# Substitutions in a minibinder against HslV

The target was the bacterial ATP-dependent protease subunit HslV.

Target sequence: MSVVCAAIKNGEVAIACDTQISFGSTIATSTHIANANKLHKVNDSIIGIVGWNTLSDMVDHLILKHPDRFQLSNRMEIYSTLLELHSIMKKDYFLNTKTSDNKQPVESSQFNAIIVNPHGLFEISKLREVNEYRQYWSVGSGRQYALGAMHAAYAQNASASQIVTAGIAAGCEFDQGCSLPICIEVLYMHDH

Starting binder sequence: QERFRLRASSASREEALRIALEVAEELLRDARNGGGDDTYTRVIIWITPDEVVVEVRRHPLRR

Predicted complex (target, then binder):
Amino acid sequence: MSVVCAAIKNGEVAIACDTQISFGSTIATSTHIANANKLHKVNDSIIGIVGWNTLSDMVDHLILKHPDRFQLSNRMEIYSTLLELHSIMKKDYFLNTKTSDNKQPVESSQFNAIIVNPHGLFEISKLREVNEYRQYWSVGSGRQYALGAMHAAYAQNASASQIVTAGIAAGCEFDQGCSLPICIEVLYMHDH
Amino acid sequence: QERFRLRASSASREEALRIALEVAEELLRDARNGGGDDTYTRVIIWITPDEVVVEVRRHPLRR
Repeated sequence: MSVVCAAIKNGEVAIACDTQISFGSTIATSTHIANANKLHKVNDSIIGIVGWNTLSDMVDHLILKHPDRFQLSNRMEIYSTLLELHSIMKKDYFLNTKTSDNKQPVESSQFNAIIVNPHGLFEISKLREVNEYRQYWSVGSGRQYALGAMHAAYAQNASASQIVTAGIAAGCEFDQGCSLPICIEVLYMHDH
Repeated sequence: QERFRLRASSASREEALRIALEVAEELLRDARNGGGDDTYTRVIIWITPDEVVVEVRRHPLRR
């Protein structure tokens, strides 16, 4: 249970996550868990991951072992990276690629994520669909509260950091799977 | 690389987030003035019940 928010506005890119990890009825956050950050830097990109917490360890290890395989600058590079990493995850990390839907057209990578970098804001779905978003997006159990808040903040001339903060705050306020502490990262590109 | 630690004695989540936004905006303003070509600035903000920690890191742009 998680919320990840991201926004692009006026040359700023922001991404944020909560740090709650749920173990059934028991929860803990970055106050108790040293590795509770859901944001993962690879090269010039930041990946915010929701889903099974084991997927964060898998991605961290993939970044450690194969950093140059992460080509994340556009939709088709992301899709190609997902194809290559999927084979590694199945073979070497024993990823279970089945879902409960026996009519799904492709194997699942089991995780849903937001990717931000100097080139854009992207989402990957559990079936490895890649979308690019023009303004803001959110994933995770808190995403509907976050989307409503970010929609309002975007209309009010807020900055990218203010937009994602509004989204995370709403997710943490109303979703039982989302809690403080939070982590926010803001990228500022120096033109030339 | 610079790190700033701001302790908030705020009793509310709202106050902590407001303080974090003010710190982030100030640091982003400063970063706009200090960057060089082919770099980007990354501001990392942790918001806990007791404090706001802000890190500023500068990175070369690989692409």

All structures and outcomes here were computed predictions, and nothing was measured at the bench.

## Trial 1: A31V + I44P

With A31V + I44P, predicted binding weakened sharply against the reference, the best design so far and at this point the starting binder. Binder Ala31 had only grazed target His190. Binder Ile44 had packed against target Glu185, midway along the binder's second strand, which paired with a target strand through backbone hydrogen bonds. The variant could not be placed reliably. Proline fits strands poorly and may have distorted the pairing, though it was not tested alone.

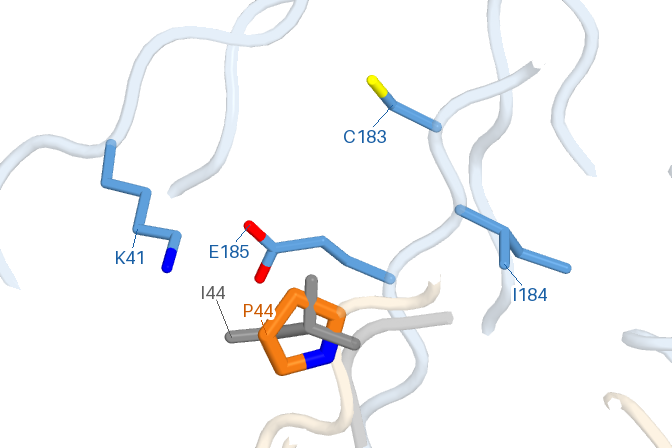
I44P near target Ile184 and Glu185, with the old side chain gray, the new one orange and target residues blue. The close-ups each come from a single predicted structure, whose polar contacts are dashed; the text counts only contacts that most of the models share.

## Trial 2: R42V + V43A

The R42V + V43A mutant was predicted to bind far less avidly than the reference. Binder Arg42 had formed a salt bridge with target Glu185 and lain against target Leu187 and the like-charged Lys41. Binder Val43 had paired its backbone with target Val186. No dependable complex emerged. Valine cannot form the salt bridge, and alanine favors strands less than valine, so either substitution could have contributed.

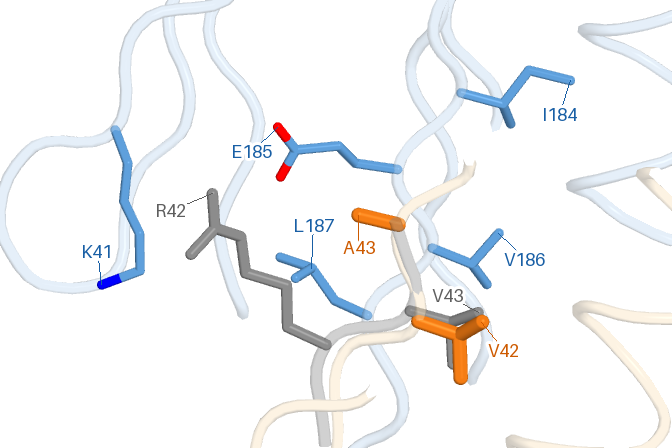
R42V + V43A laid onto the reference pose, near target Lys41, Glu185, Val186 and Leu187.

## Trial 3: T48V + P49L

What happened to modelled binding with T48V + P49L was that it dropped steeply. Binder Thr48, at the end of the pairing strand, had rested on target Pro181, which binder Pro49 only brushed. The variant's position was uncertain. Losing proline may have loosened the following loop, but the contacts did not establish a cause.

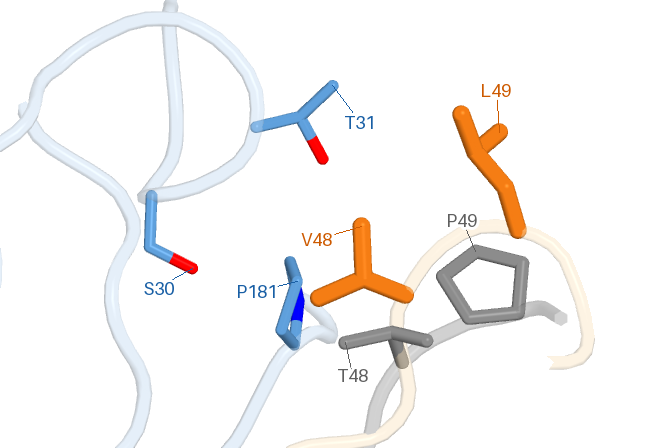
T48V + P49L laid onto the reference pose, near target Ser30, Thr31 and Pro181.

## Trial 4: F4R + T48A

When F4R + T48A was applied, predicted binding went up, and this variant became the reference. Binder position 4, in the first strand, made no consistent target contact with either side chain. Binder Ala48 packed on target Pro181 as threonine had, suggesting that a methyl group sufficed there. Elsewhere, binder Val43 gained packing on target Tyr188, and binder Trp46 left target Thr19. These shifts did not clearly explain the gain or assign it to one substitution.

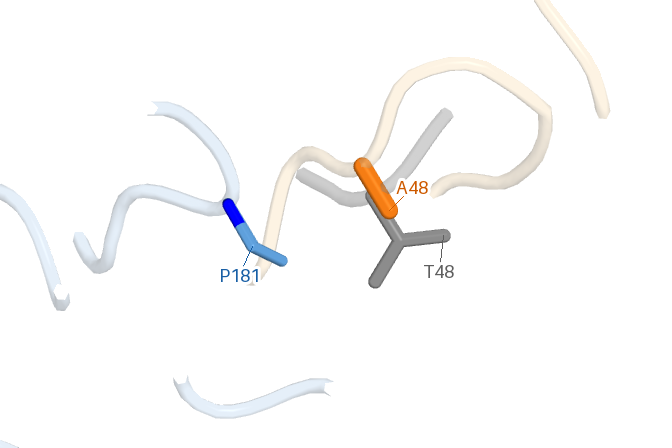
T48A beside target Pro181.

## Trial 5: R32K + I47A

With R32K + I47A, computed binding fell far below the reference. Binder Arg32, in the helix, had barely reached target His190. Binder Ile47 had both hydrogen-bonded through its backbone to target Ile182 and packed against it. The variant had no trustworthy placement. Trimming that nonpolar side chain to alanine seemed a likelier cause than exchanging one positive residue for another.

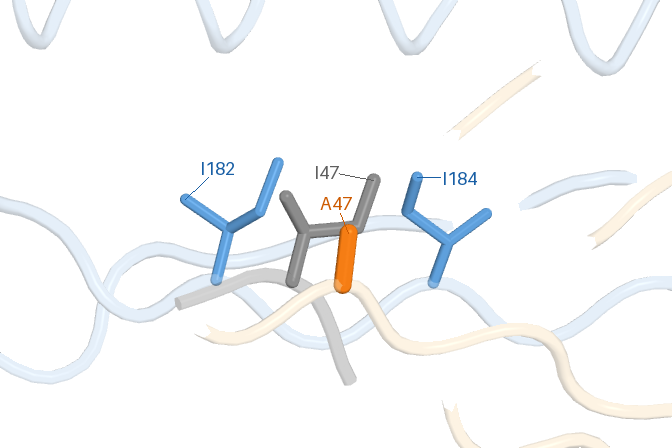
I47A laid onto the reference pose, near target Ile182 and Ile184.

## Trial 6: D38E + R63L

The D38E + R63L mutant was expected to bind much less avidly than the reference. Both positions lay in binder loops, with Asp38 skimming target His192 and the terminal Arg63 skimming target Asp44. The variant could not be positioned with confidence. Leucine removed a positive charge near an acidic residue, but such marginal contacts did not account for so large a loss.

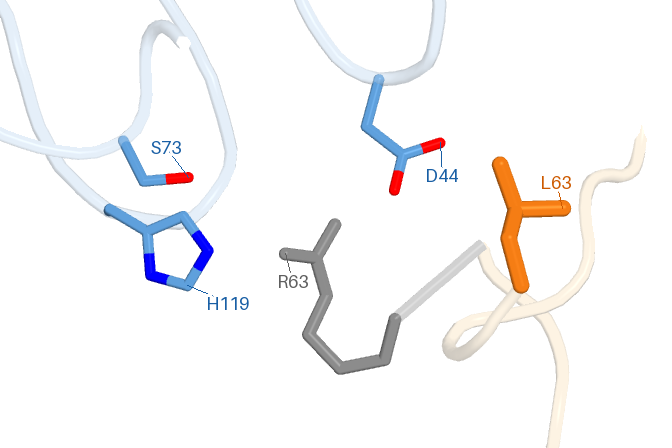
R63L laid onto the reference pose, near target Asp44, Ser73 and His119.

## Trial 7: R13I + H59W

Predicted binding with R13I + H59W stayed about level, and the reference was retained. In the binder helix, Ile13 kept arginine's packing on target Ala169 and Leu180 but gave up the salt bridge to target Glu173. In the third strand, binder Trp59 lay against target Lys41 as histidine had. Binder Tyr40 and Arg62 lost hydrogen bonds to target Asp44, and binder Asp37 left target His192. The salt bridge thus appeared dispensable, at least in this pairing with the packing preserved.

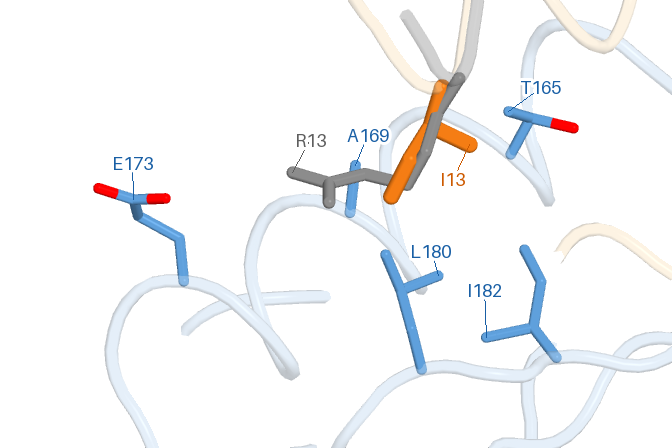
R13I near target Ala169, Glu173 and Leu180.

## Trial 8: R13Q + I45E

When R13Q + I45E was applied, modelled binding went down sharply, leaving no reliable pose. Binder Arg13 had contacted target Ala169, Glu173 and Leu180, and binder Ile45 had paired its backbone with target Ile184. Since trial 7 had tolerated losing the salt bridge, a charged glutamate beside nonpolar Ile184 was the stronger suspect. Glutamine might also have packed less well than arginine or isoleucine.

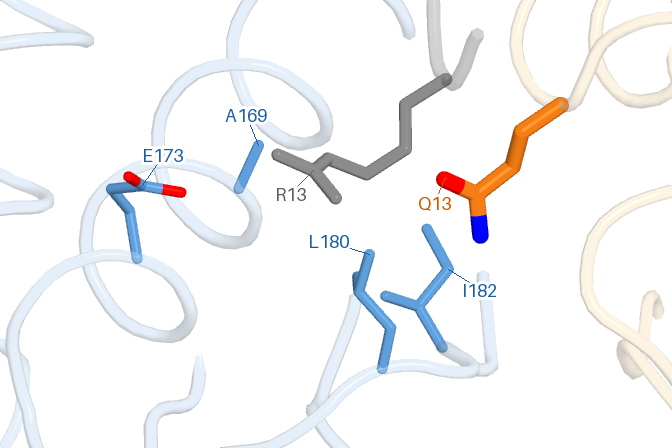
R13Q near target Ala169, Glu173, Leu180 and Ile182.

## Trial 9: D37P + T39Q

With D37P + T39Q, predicted binding improved greatly, and this variant became the reference. Binder Asp37, in the loop before the pairing strand, had packed on target His192, whereas Pro37 only grazed target Asp191. Binder Gln39 brushed target His190, much as threonine had.

The gains lay in the binder helix: Arg32 formed a hydrogen bond to target His190 involving the backbone, Arg13 moved its packing from target Leu180 to Glu173, and Leu17 moved from target Thr165 to Leu180. Binder Tyr40 lost a hydrogen bond to target Lys41. Proline may have stiffened the loop and reseated the helix, but neither substitution was isolated.

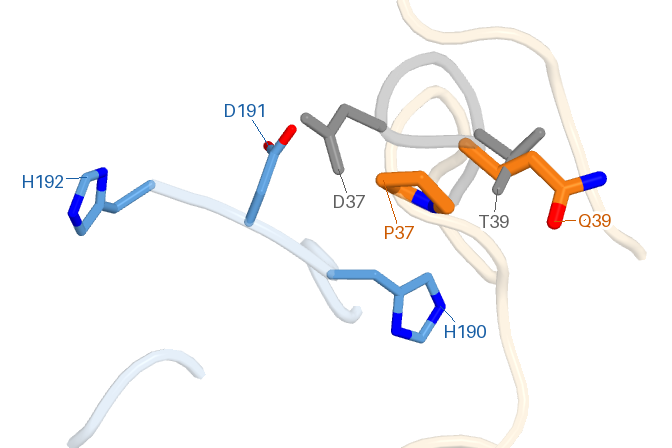
D37P + T39Q near target His190, Asp191 and His192.

## Trial 10: W46Y + R62S

The W46Y + R62S mutant was predicted to bind less avidly than the reference. Binder Trp46 had covered target Asn37 and Cys183. Tyrosine kept Cys183, traded Asn37 for target Ser30 and Pro181, and hydrogen-bonded to Ser30. In the binder's tail, Arg62 had packed on target Asn43 and Asp44, while serine scarcely reached Asp44. The binder's Arg32 bond to target His190 also disappeared. The new hydrogen bond apparently did not offset these losses.

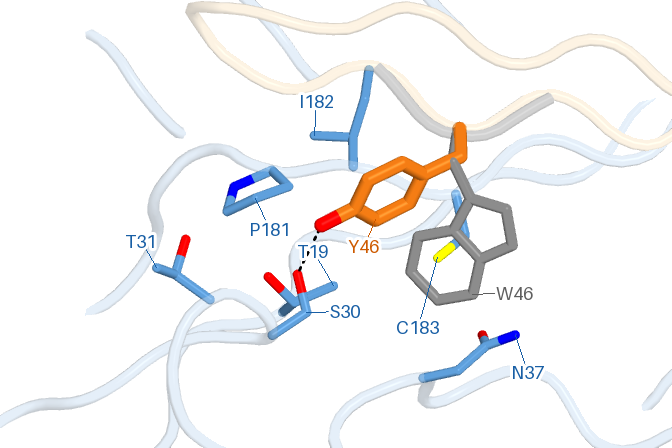
W46Y near target Ser30, Asn37, Pro181 and Cys183.

## Trial 11: R42V + I44S

What happened to computed binding with R42V + I44S was that it plunged, and no credible placement remained. Binder Arg42 and Ile44 had both contacted target Glu185, one by a salt bridge and the other by packing. Shortening both probably stripped side-chain support from the middle of the paired strands.

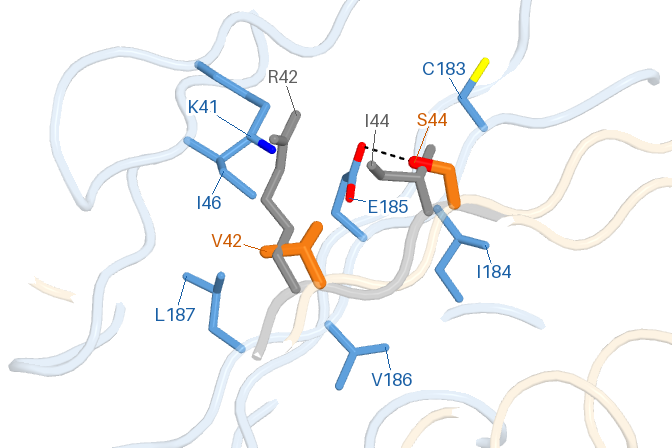
R42V + I44S near target Lys41, Glu185 and Leu187.

## Trial 12: L17F + L61I

When L17F + L61I was applied, predicted binding went down a long way. Binder Phe17 kept leucine's contacts with target Ala169, Leu180 and Ile182 and added Thr165, but binder Arg13 lost packing on target Cys172 and Glu173. Binder Leu61 had nestled against target Pro118 and Met189, whereas isoleucine barely met Met189 and Asp44. The bulky ring may have shifted the helix, while isoleucine's branching closer to the backbone may have spoiled the tail's fit.

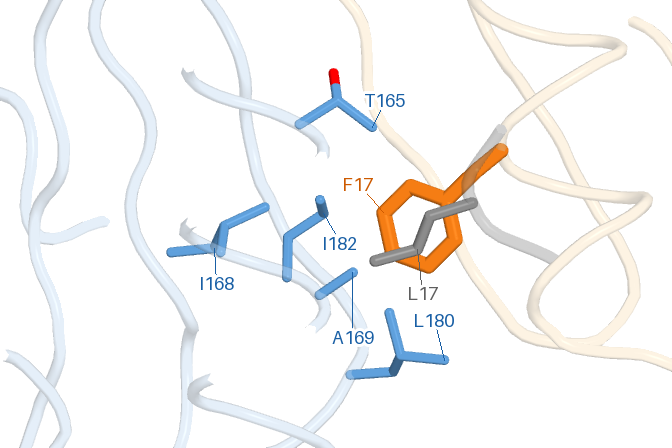
L17F near target Thr165, Ala169, Leu180 and Ile182.

## Trial 13: L21N + R42V

With L21N + R42V, modelled binding weakened severely, and the complex was unresolved. Binder Leu21 had packed on Ser161 and Gln162 in a target helix, and asparagine offered less nonpolar surface and less helix stability. Binder Arg42's bridge to target Glu185 was again removed. Every R42V variant fared far worse, which implicated that substitution, although it always had a partner.

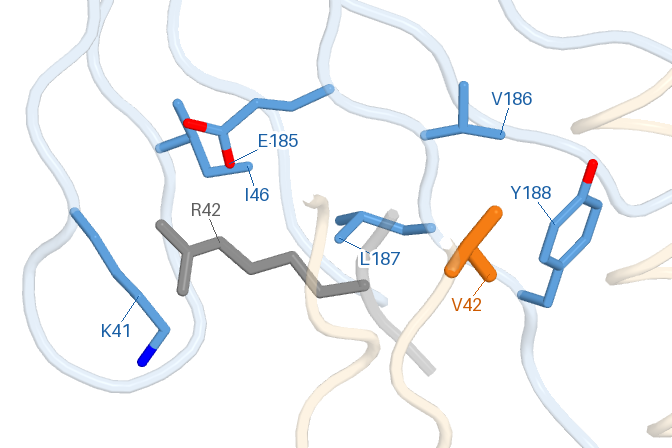
R42V laid onto the reference pose, near target Lys41, Glu185 and Leu187.

## Trial 14: R13H + A31N

The R13H + A31N mutant was expected to bind far less avidly than the reference. Binder His13 lay on target Leu180 and Pro181, abandoning arginine's packing on target Cys172 and Glu173 and its salt bridge. Binder Ala31 had packed on target Tyr188, but asparagine only skimmed target His190. Binder Leu17 left target Ala169 and Leu180, and binder Leu21 left target Gln162. This suggested a displaced helix, beyond the loss of one charge pair.

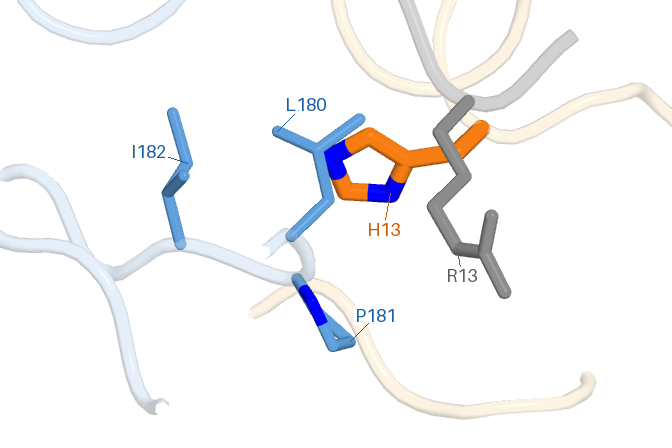
R13H near target Leu180, Pro181 and Ile182, with the old binder laid onto the new pose.

## Trial 15: L17F + R62K

Predicted binding with L17F + R62K went down. Binder Phe17 again added target Thr165, and binder Arg13 again left target Cys172. Binder Lys62 held no stable contact where arginine had packed on target Asn43 and Asp44, suggesting that positive charge alone was insufficient. The loss was smaller than in trial 12, so L61I appeared costlier than R62K alongside Phe17.

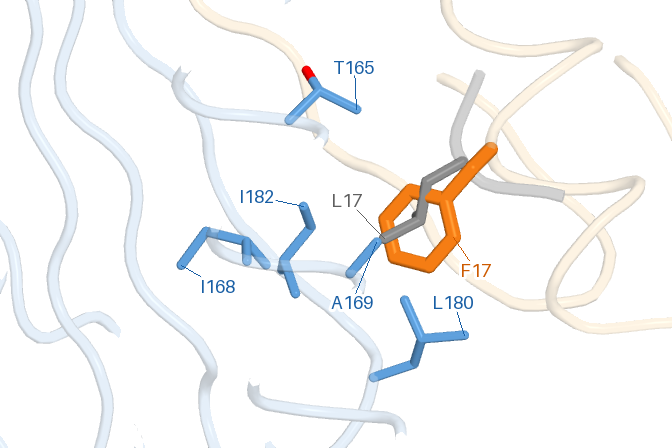
L17F near target Thr165, Ala169, Leu180 and Ile182.

## The best design and what the target favored

The best design came from trial 9 and carried F4R + D37P + T39Q + T48A. It was predicted to bind far better than the start, with a confidently modelled interface.

Final binder sequence: QERRRLRASSASREEALRIALEVAEELLRDARNGGGPDQYTRVIIWIAPDEVVVEVRRHPLRR

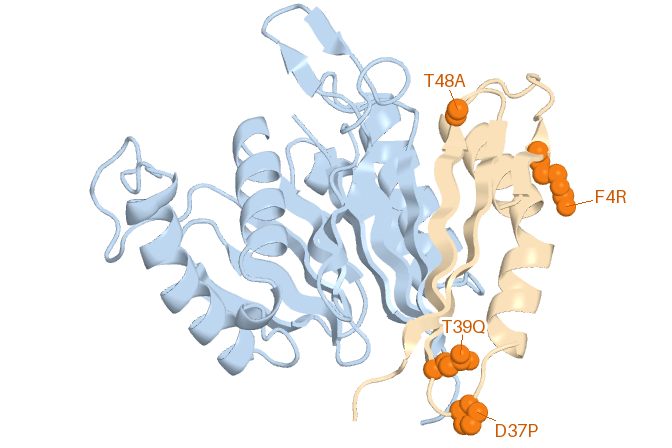
The final complex, with the target pale blue, the binder pale orange and side chains differing from the start as orange spheres.

The predictions favored a binder strand whose Thr41, Val43, Ile45 and Ile47 paired backbones with target Tyr188, Val186, Ile184 and Ile182. Nonpolar, strand-forming side chains suited binder positions 43, 44, 45 and 47, with Arg42 reaching target Glu185, Tyr40 bonding to target Asp44 and Trp46 covering target Asn37 and Cys183. Variants that put proline, acidic or smaller residues into positions 42 to 45 or 47 fared far worse, whereas alanine sufficed at 48.

In the binder helix, they favored leucines at 17 and 21, a small Ala31 against target Tyr188, and arginine at 13, where isoleucine was also tolerated. Extra bulk at 17 and asparagine at 21 or 31 accompanied losses. Beyond the helix, they favored Pro37 together with Gln39, and a tail keeping Leu61 against target Pro118 and Met189 and Arg62 against target Asn43 and Asp44. Because every trial changed two residues, each single-position preference remained an inference.